A tryptophan on one of the target's helices is the most distinctive residue of this site, with leucines and arginines on a neighbouring helix and an acidic loop nearby. The target is the middle component of a three-component ABC system from Microbacteriaceae, or possibly one domain of it.

Target sequence: MTDTLPAWSSRPEQTAALLNPAALAAVIAWCTRRYQNERESSMPWELSHIAVPLALHRTTREAMPKTVQTHFAAWVAGHTGVLTGFGLRARAFAPYVGEGLRHGLRTGILAIDDTGHLSAAIPAKARPAKNSEQADIVRAAGISGVWFARAGAPANVFIQLGVKP

The starting design, a helical minibinder of 82 residues: MKKKKKDDDDLDDEENALYVSLLSKAMNEKEYKKVNKKIAKKAKKEMKKRGKDLKNPEDLEEYLDLLEEGWEEFEKKRKKKK

This is the structural model for those sequences.
Amino acid sequence: MTDTLPAWSSRPEQTAALLNPAALAAVIAWCTRRYQNERESSMPWELSHIAVPLALHRTTREAMPKTVQTHFAAWVAGHTGVLTGFGLRARAFAPYVGEGLRHGLRTGILAIDDTGHLSAAIPAKARPAKNSEQADIVRAAGISGVWFARAGAPANVFIQLGVKP
Amino acid sequence: MKKKKKDDDDLDDEENALYVSLLSKAMNEKEYKKVNKKIAKKAKKEMKKRGKDLKNPEDLEEYLDLLEEGWEEFEKKRKKKK
Repeated sequence: MTDTLPAWSSRPEQTAALLNPAALAAVIAWCTRRYQNERESSMPWELSHIAVPLALHRTTREAMPKTVQTHFAAWVAGHTGVLTGFGLRARAFAPYVGEGLRHGLRTGILAIDDTGHLSAAIPAKARPAKNSEQADIVRAAGISGVWFARAGAPANVFIQLGVKP
Repeated sequence: MKKKKKDDDDLDDEENALYVSLLSKAMNEKEYKKVNKKIAKKAKKEMKKRGKDLKNPEDLEEYLDLLEEGWEEFEKKRKKKK
């Protein structure tokens, strides 16, 4: 199997197990792939720092829609309680996101262009087991990618999340 | 007193260098592209100076380091202007 996907499915309390660089690279890669499909361009590297806390924080992930029909701004406005402290959580994830980005670049799952934008190459064997927590995480990462692509500028994403109490 | 709250809040919205350029004030898409282009151009020049090539995957981590540093420097200057 590839070393680009974590074996997180075997761990019952999964948040700490999900902070390994390979798991984080995978989250970033699925987000990036969906961004690329939606916007037909590479994803700003900074948005990795939002994608990871959305996908890996269980309460936040469980509140996310299962499809992209809900607009990001509407979701944020309707979930202020769940998003309380998002900035602090994103900051706590930041060193791990950095390790995940570097792991992805090192292994070729991620590439970064001369404008600082990411592209992703996800192996065909990379899909998680159906109805697993990993599948839920991948779905949330994907939805995040579509939301980011539709938001336009990265600053709009951070403002919608970071300035809401 | 606000000083102590500010020091604790250094960990919130204003002190994480990654988030200060993106969280502390909205940048429209045009402003973002202008700043990003300048930071990326400087990082690319530094990579060339070091004899590195963005087409080599082993050099991309170093490029990411430079991009992170560029955004940190930008945000420090922006905070001082406020």

All structures here were modelled and all binding outcomes were predicted from those interfaces, with nothing measured. Mutations were always in the binder, and each variant was built on and compared with the template, meaning the best design so far.

N16D + P57Q came out ahead in the prediction and became the template. Near the start of the binder's third helix, proline had only grazed target L105, whereas glutamine hydrogen-bonded to the backbone of target R106. Loop residue 16 lost most of its contact with target R91. The new bond was a plausible contributor, but the binder also shifted and neither mutation was tested alone.

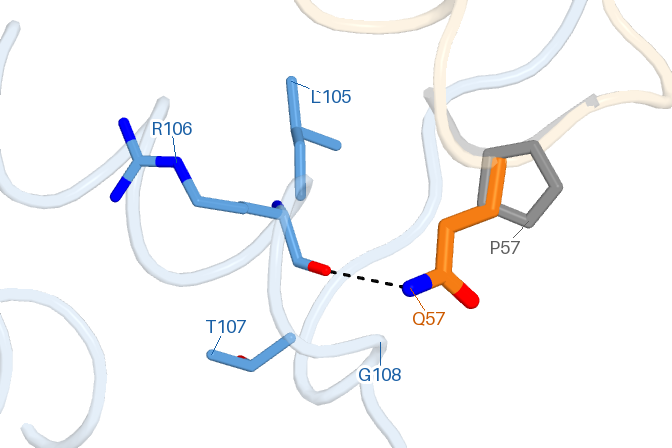
P57Q beside target L105, R106 and G108, with the old side chain gray, the new one orange and target residues blue. Throughout, dashed lines are the polar contacts of just the one model drawn; the text goes by what most predictions agree on, which may be fewer bonds.

V20M + L60V gave a predicted loss. In the first helix, methionine gave up valine's packing on target F158. In the third, L60 had spanned target L105 and I112, and the shorter valine reached only L105. Both mutations thus removed hydrophobic contact, which may explain the result.

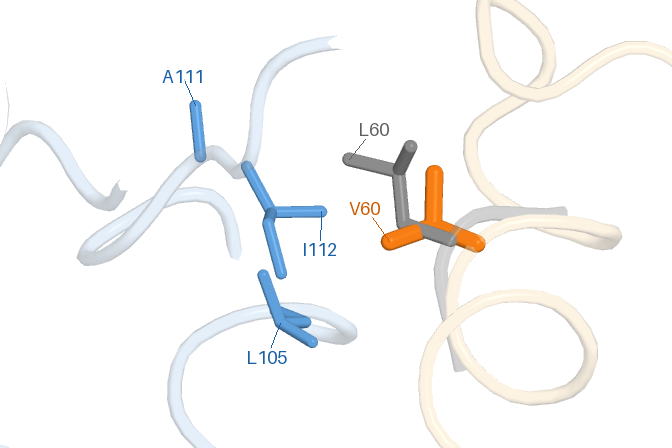
L60V beside target L105, A111 and I112.

L60A + E61K fell far behind in the prediction, and no reliable bound structure emerged. Alanine presumably left a gap against target L105 and I112, while lysine put a positive charge where glutamate had formed a salt bridge with target R106.

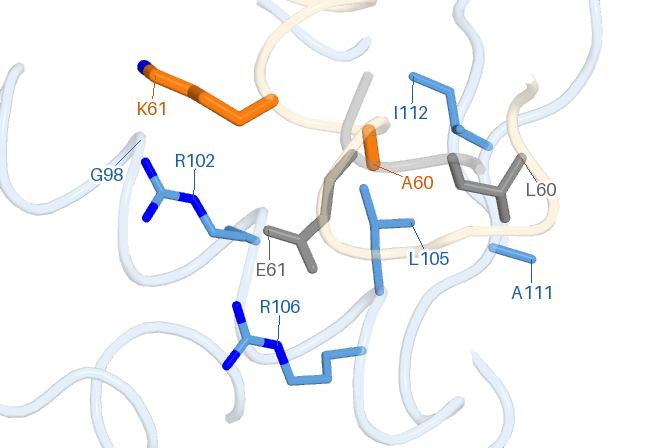
L60A and E61K with target R102, L105, R106 and I112.

N36S + L60Q was predicted to boost binding, and both mutations were carried forward. Glutamine kept leucine's packing on target L105 and I112 and added a hydrogen bond to the I112 backbone, as a long side chain with a polar tip can. In the second helix, serine lost asparagine's bond to the backbone of target T115 and just brushed target E46. The binder shifted too, so the credit could not be assigned.

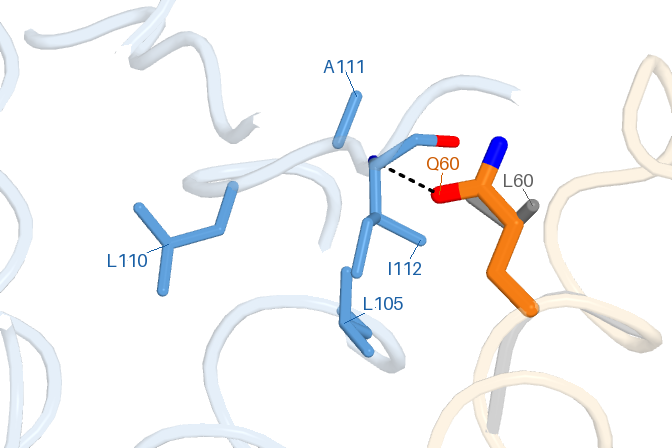
L60Q with target L105, L110 and I112.

Q57T + E61D came out behind in the prediction. Threonine lost the bond that Q57 was by then making to the backbone of target L105. Aspartate kept the salt bridge to target R106 but no longer packed against it, hinting that length mattered as well as charge.

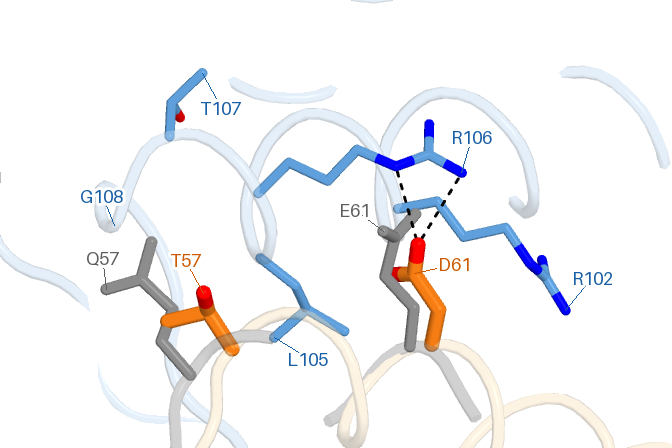
Q57T and E61D near target R102, L105 and R106.

E61Y + L67Q produced a large predicted loss. Tyrosine still touched target R102 but could not replace the salt bridge to R106. Further along the third helix, glutamine stayed against target W45 and gained a hydrogen bond to it. Either the missing charge pair or the polar group in a formerly hydrophobic spot could have been costly.

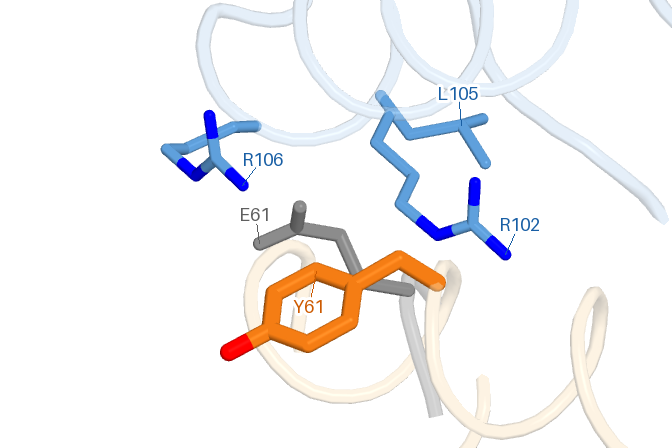
E61Y beside target R102, L105 and R106.

L54M + E68A made no real difference to the prediction, so the template stayed. Methionine extended this loop's contact from target D114 to I112 and D113, while alanine gave up a salt bridge to target R102 and most of its contact with W45. The two effects may have cancelled.

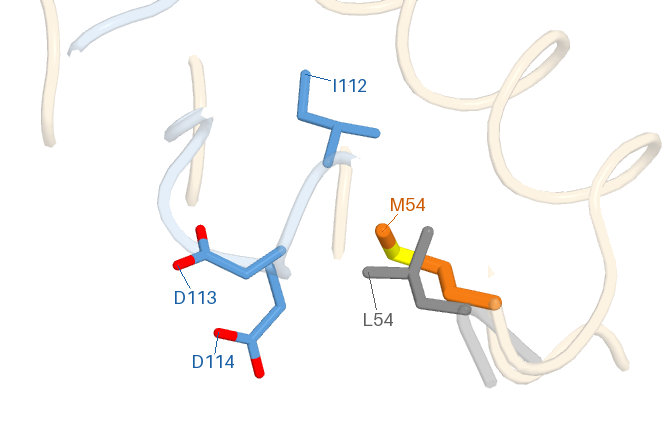
L54M against target I112, D113 and D114.

L54E + L64I was predicted to diminish binding. Glutamate brought a negative charge up against target D114. In the middle of the third helix, L64 had touched target W45, L101, R102 and L105, but isoleucine, which branches closer to the backbone, kept only W45 and L105. Repulsion and poorer fit were both plausible causes.

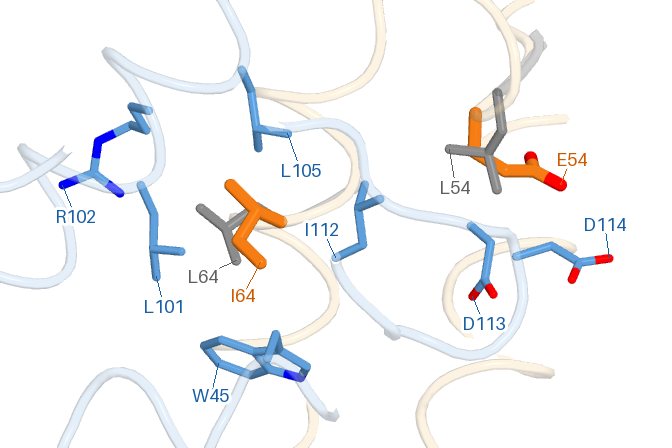
L54E and L64I with target W45, L101, R102, L105 and D114.

With Y63W + L64W, the prediction showed a loss. W63 traded tyrosine's bond to the backbone of target D114 for bonds to those of I112 and D113, and W64 kept leucine's partners and added target I112. However, the binder moved, and its L18, Y19 and Y32 lost contacts, so the extra bulk may have unseated it elsewhere.

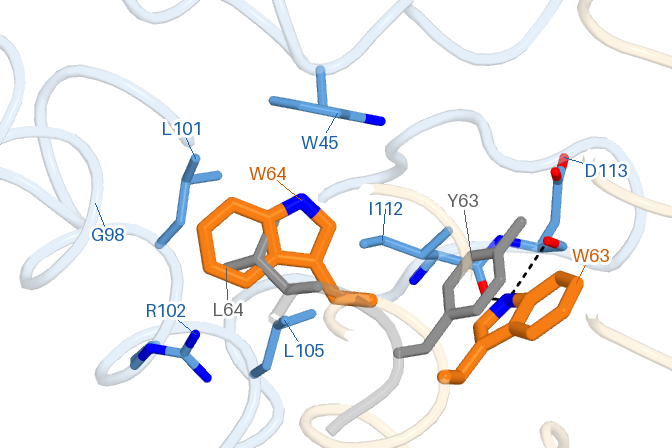
Y63W and L64W among target W45, L101, L105, I112 and D113.

L64I + L67T brought a steep predicted loss, leaving no trustworthy model of the complex. Both leucines had rested on target W45. Their replacements branch at the beta carbon and suit helices less well, which probably disturbed that packing.

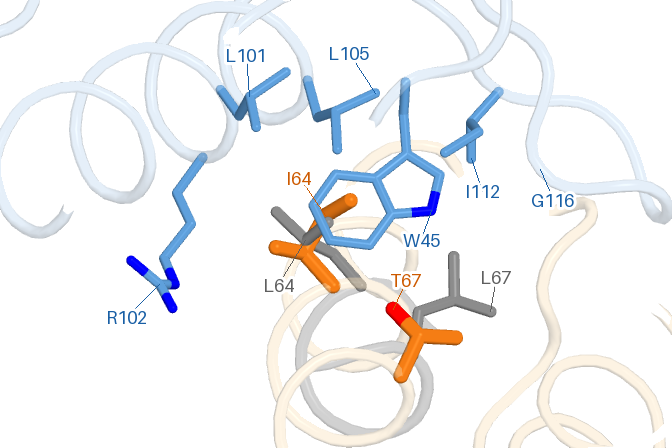
L64I and L67T with target W45, L101 and L105.

K44I + Q57N left predicted binding about level. Isoleucine in the second helix still touched target D114 without lysine's salt bridge, and asparagine moved the backbone bond from target L105 to R106. That salt bridge appeared dispensable here.

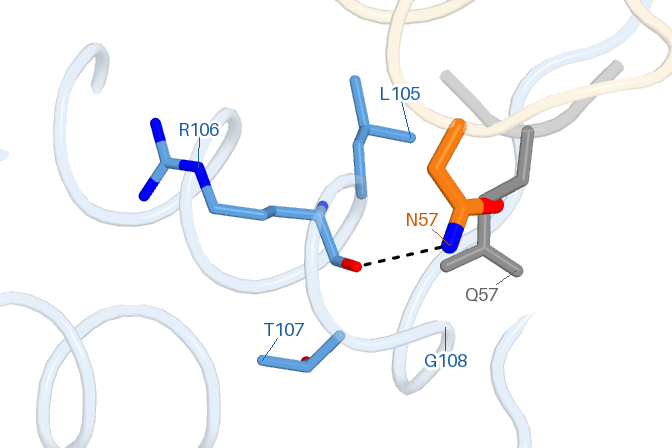
Q57N near target L105, R106 and G108.

Y19E + Q57T also changed little in the prediction. In the first helix, tyrosine had packed on target H49, I50, A90 and R91, whereas glutamate only skimmed R91 and K164. The contacts did not explain why this was tolerated. T57 lost the backbone bond but lay against target L105 and R106, which made E61D the likelier cause of the earlier Q57T + E61D loss.

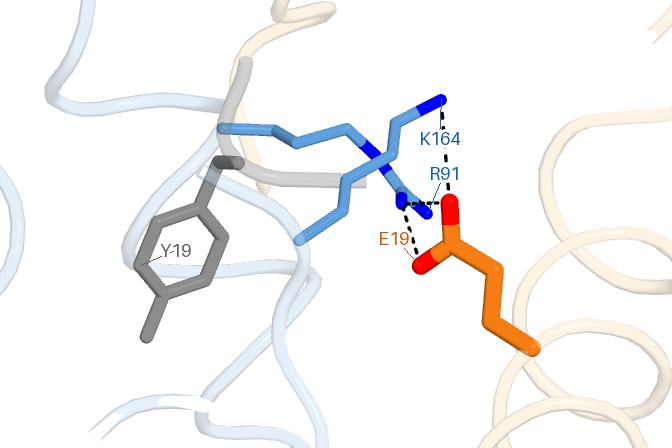
Y19E near target R91 and K164, with the old binder laid onto the new pose.

L22Y + A40N ended up behind in the prediction. Leucine in the first helix had packed on target E46 and F158, but tyrosine found no stable partner. Asparagine in the second helix kept alanine's contact with target T115 and added a bond to the G116 backbone, so the lost packing seemed the likelier problem.

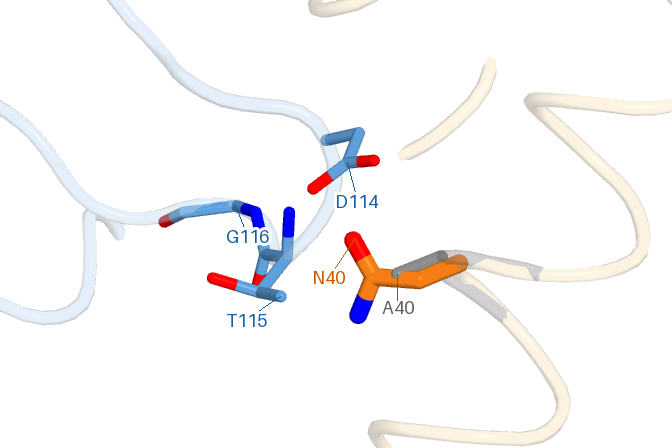
A40N beside target D114, T115 and G116.

Q60V + Y63F was roughly neutral in the prediction. V60 touched only target L105 and F63 only target D114, and both backbone hydrogen bonds disappeared. New contacts in the shifted complex, including binder W71 on target W45, may have compensated. Valine at 60 was therefore not always costly.

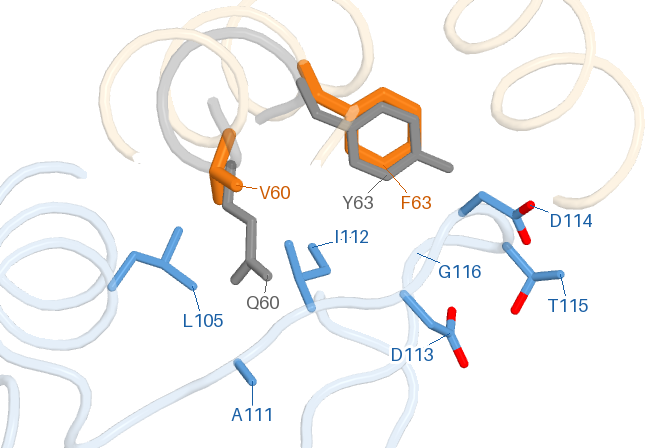
Q60V and Y63F with target L105, I112 and D114.

For Y19F + K44M, the prediction hardly moved. Phenylalanine held none of tyrosine's contacts steadily, and methionine touched target D114 without a salt bridge. Again, neither Y19 nor K44 looked essential.

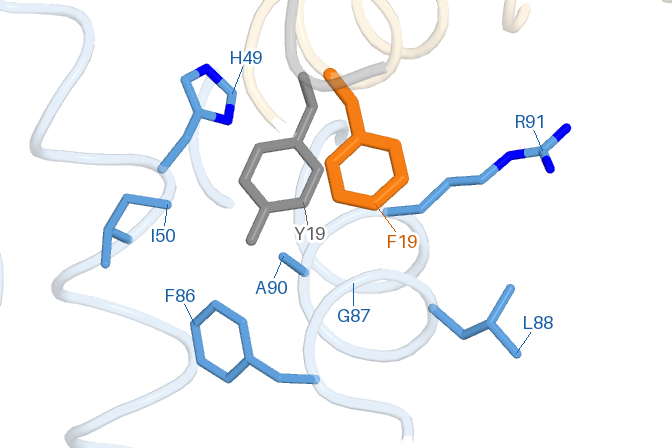
Y19F near target H49, I50, A90 and R91.

A40N + Q60L came out about even in the prediction. N40 again bonded to the backbone of target G116, while leucine packed on target L105, A111 and I112 without glutamine's hydrogen bond. Unless the two offset each other, that bond was not crucial, and L22Y was the likelier reason for the L22Y + A40N loss.

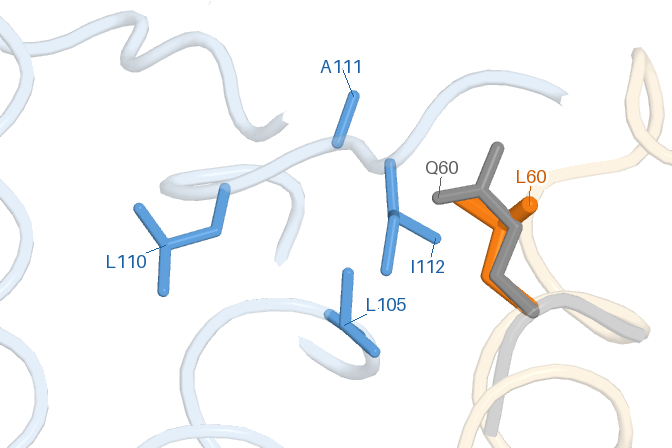
Q60L against target L105, A111 and I112.

A40I + L54F led to a predicted loss. The larger side chains gained no partners, still touching only target T115 and D114 respectively. Meanwhile binder L64 lost target R102, and binder Q57 lost its backbone bond. Hydrophobic bulk may have fitted this polar loop poorly.

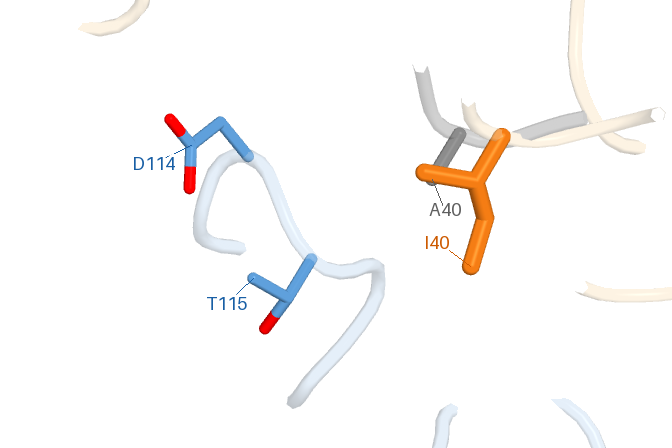
A40I beside target D114 and T115.

S24L + Y32F delivered a predicted gain and became the template. Serine in the first helix had made no lasting contact, whereas leucine packed into a hydrophobic patch of target I50, F86, G87 and F158. In the second helix, phenylalanine lost tyrosine's bond to target E46 and settled against target P44, E46 and P154. Filling the patch was the most appealing explanation, although the binder shifted and neither mutation was isolated.

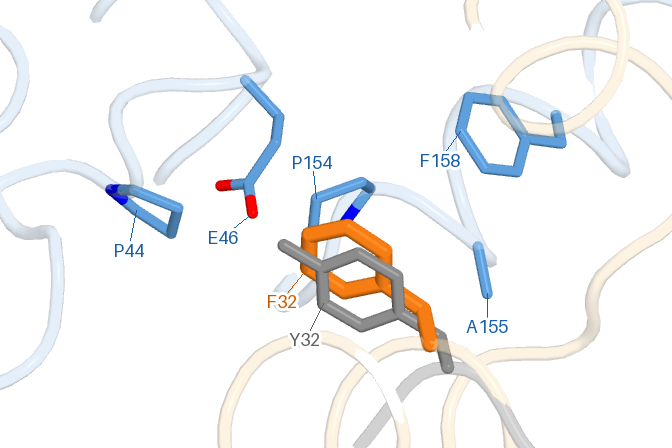
Y32F with target P44, E46, P154, A155 and F158.

That variant was the best overall, far ahead of the start in the prediction and with a confidently modelled interface. It carried N16D + S24L + Y32F + N36S + P57Q + L60Q.

Final sequence: MKKKKKDDDDLDDEEDALYVSLLLKAMNEKEFKKVSKKIAKKAKKEMKKRGKDLKNQEDQEEYLDLLEEGWEEFEKKRKKKK

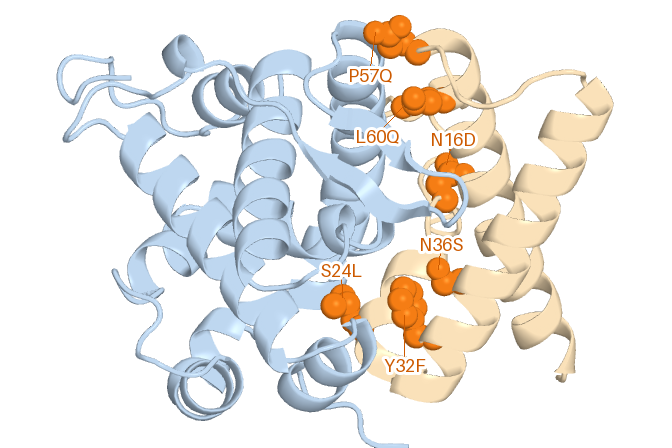
The final complex, with the target pale blue, the binder pale orange and side chains that differ from the start as orange spheres.

Since mutations came in pairs, the lessons for single positions remained inferences. The predictions favored a third helix with leucines at binder positions 64 and 67 against target W45, and glutamate at 61 paired with target R106. Position 60 suited glutamine or leucine, both long enough to span target L105 and I112, while valine gave mixed results. The best model also had glutamine at 57 near target R106, leucine at 24 in the patch around target F86 and F158, and phenylalanine at 32 by target P44 and P154. Binder positions 19 and 44 tolerated the substitutions tried.

The predictions argued against replacing binder E61, putting beta-branched residues at 64 or 67, installing tryptophans at both 63 and 64, or using alanine at 60 or tyrosine at 22. They also disfavored a negative charge facing target D114, and enlarging positions 40 and 54 together with hydrophobic side chains against that same loop.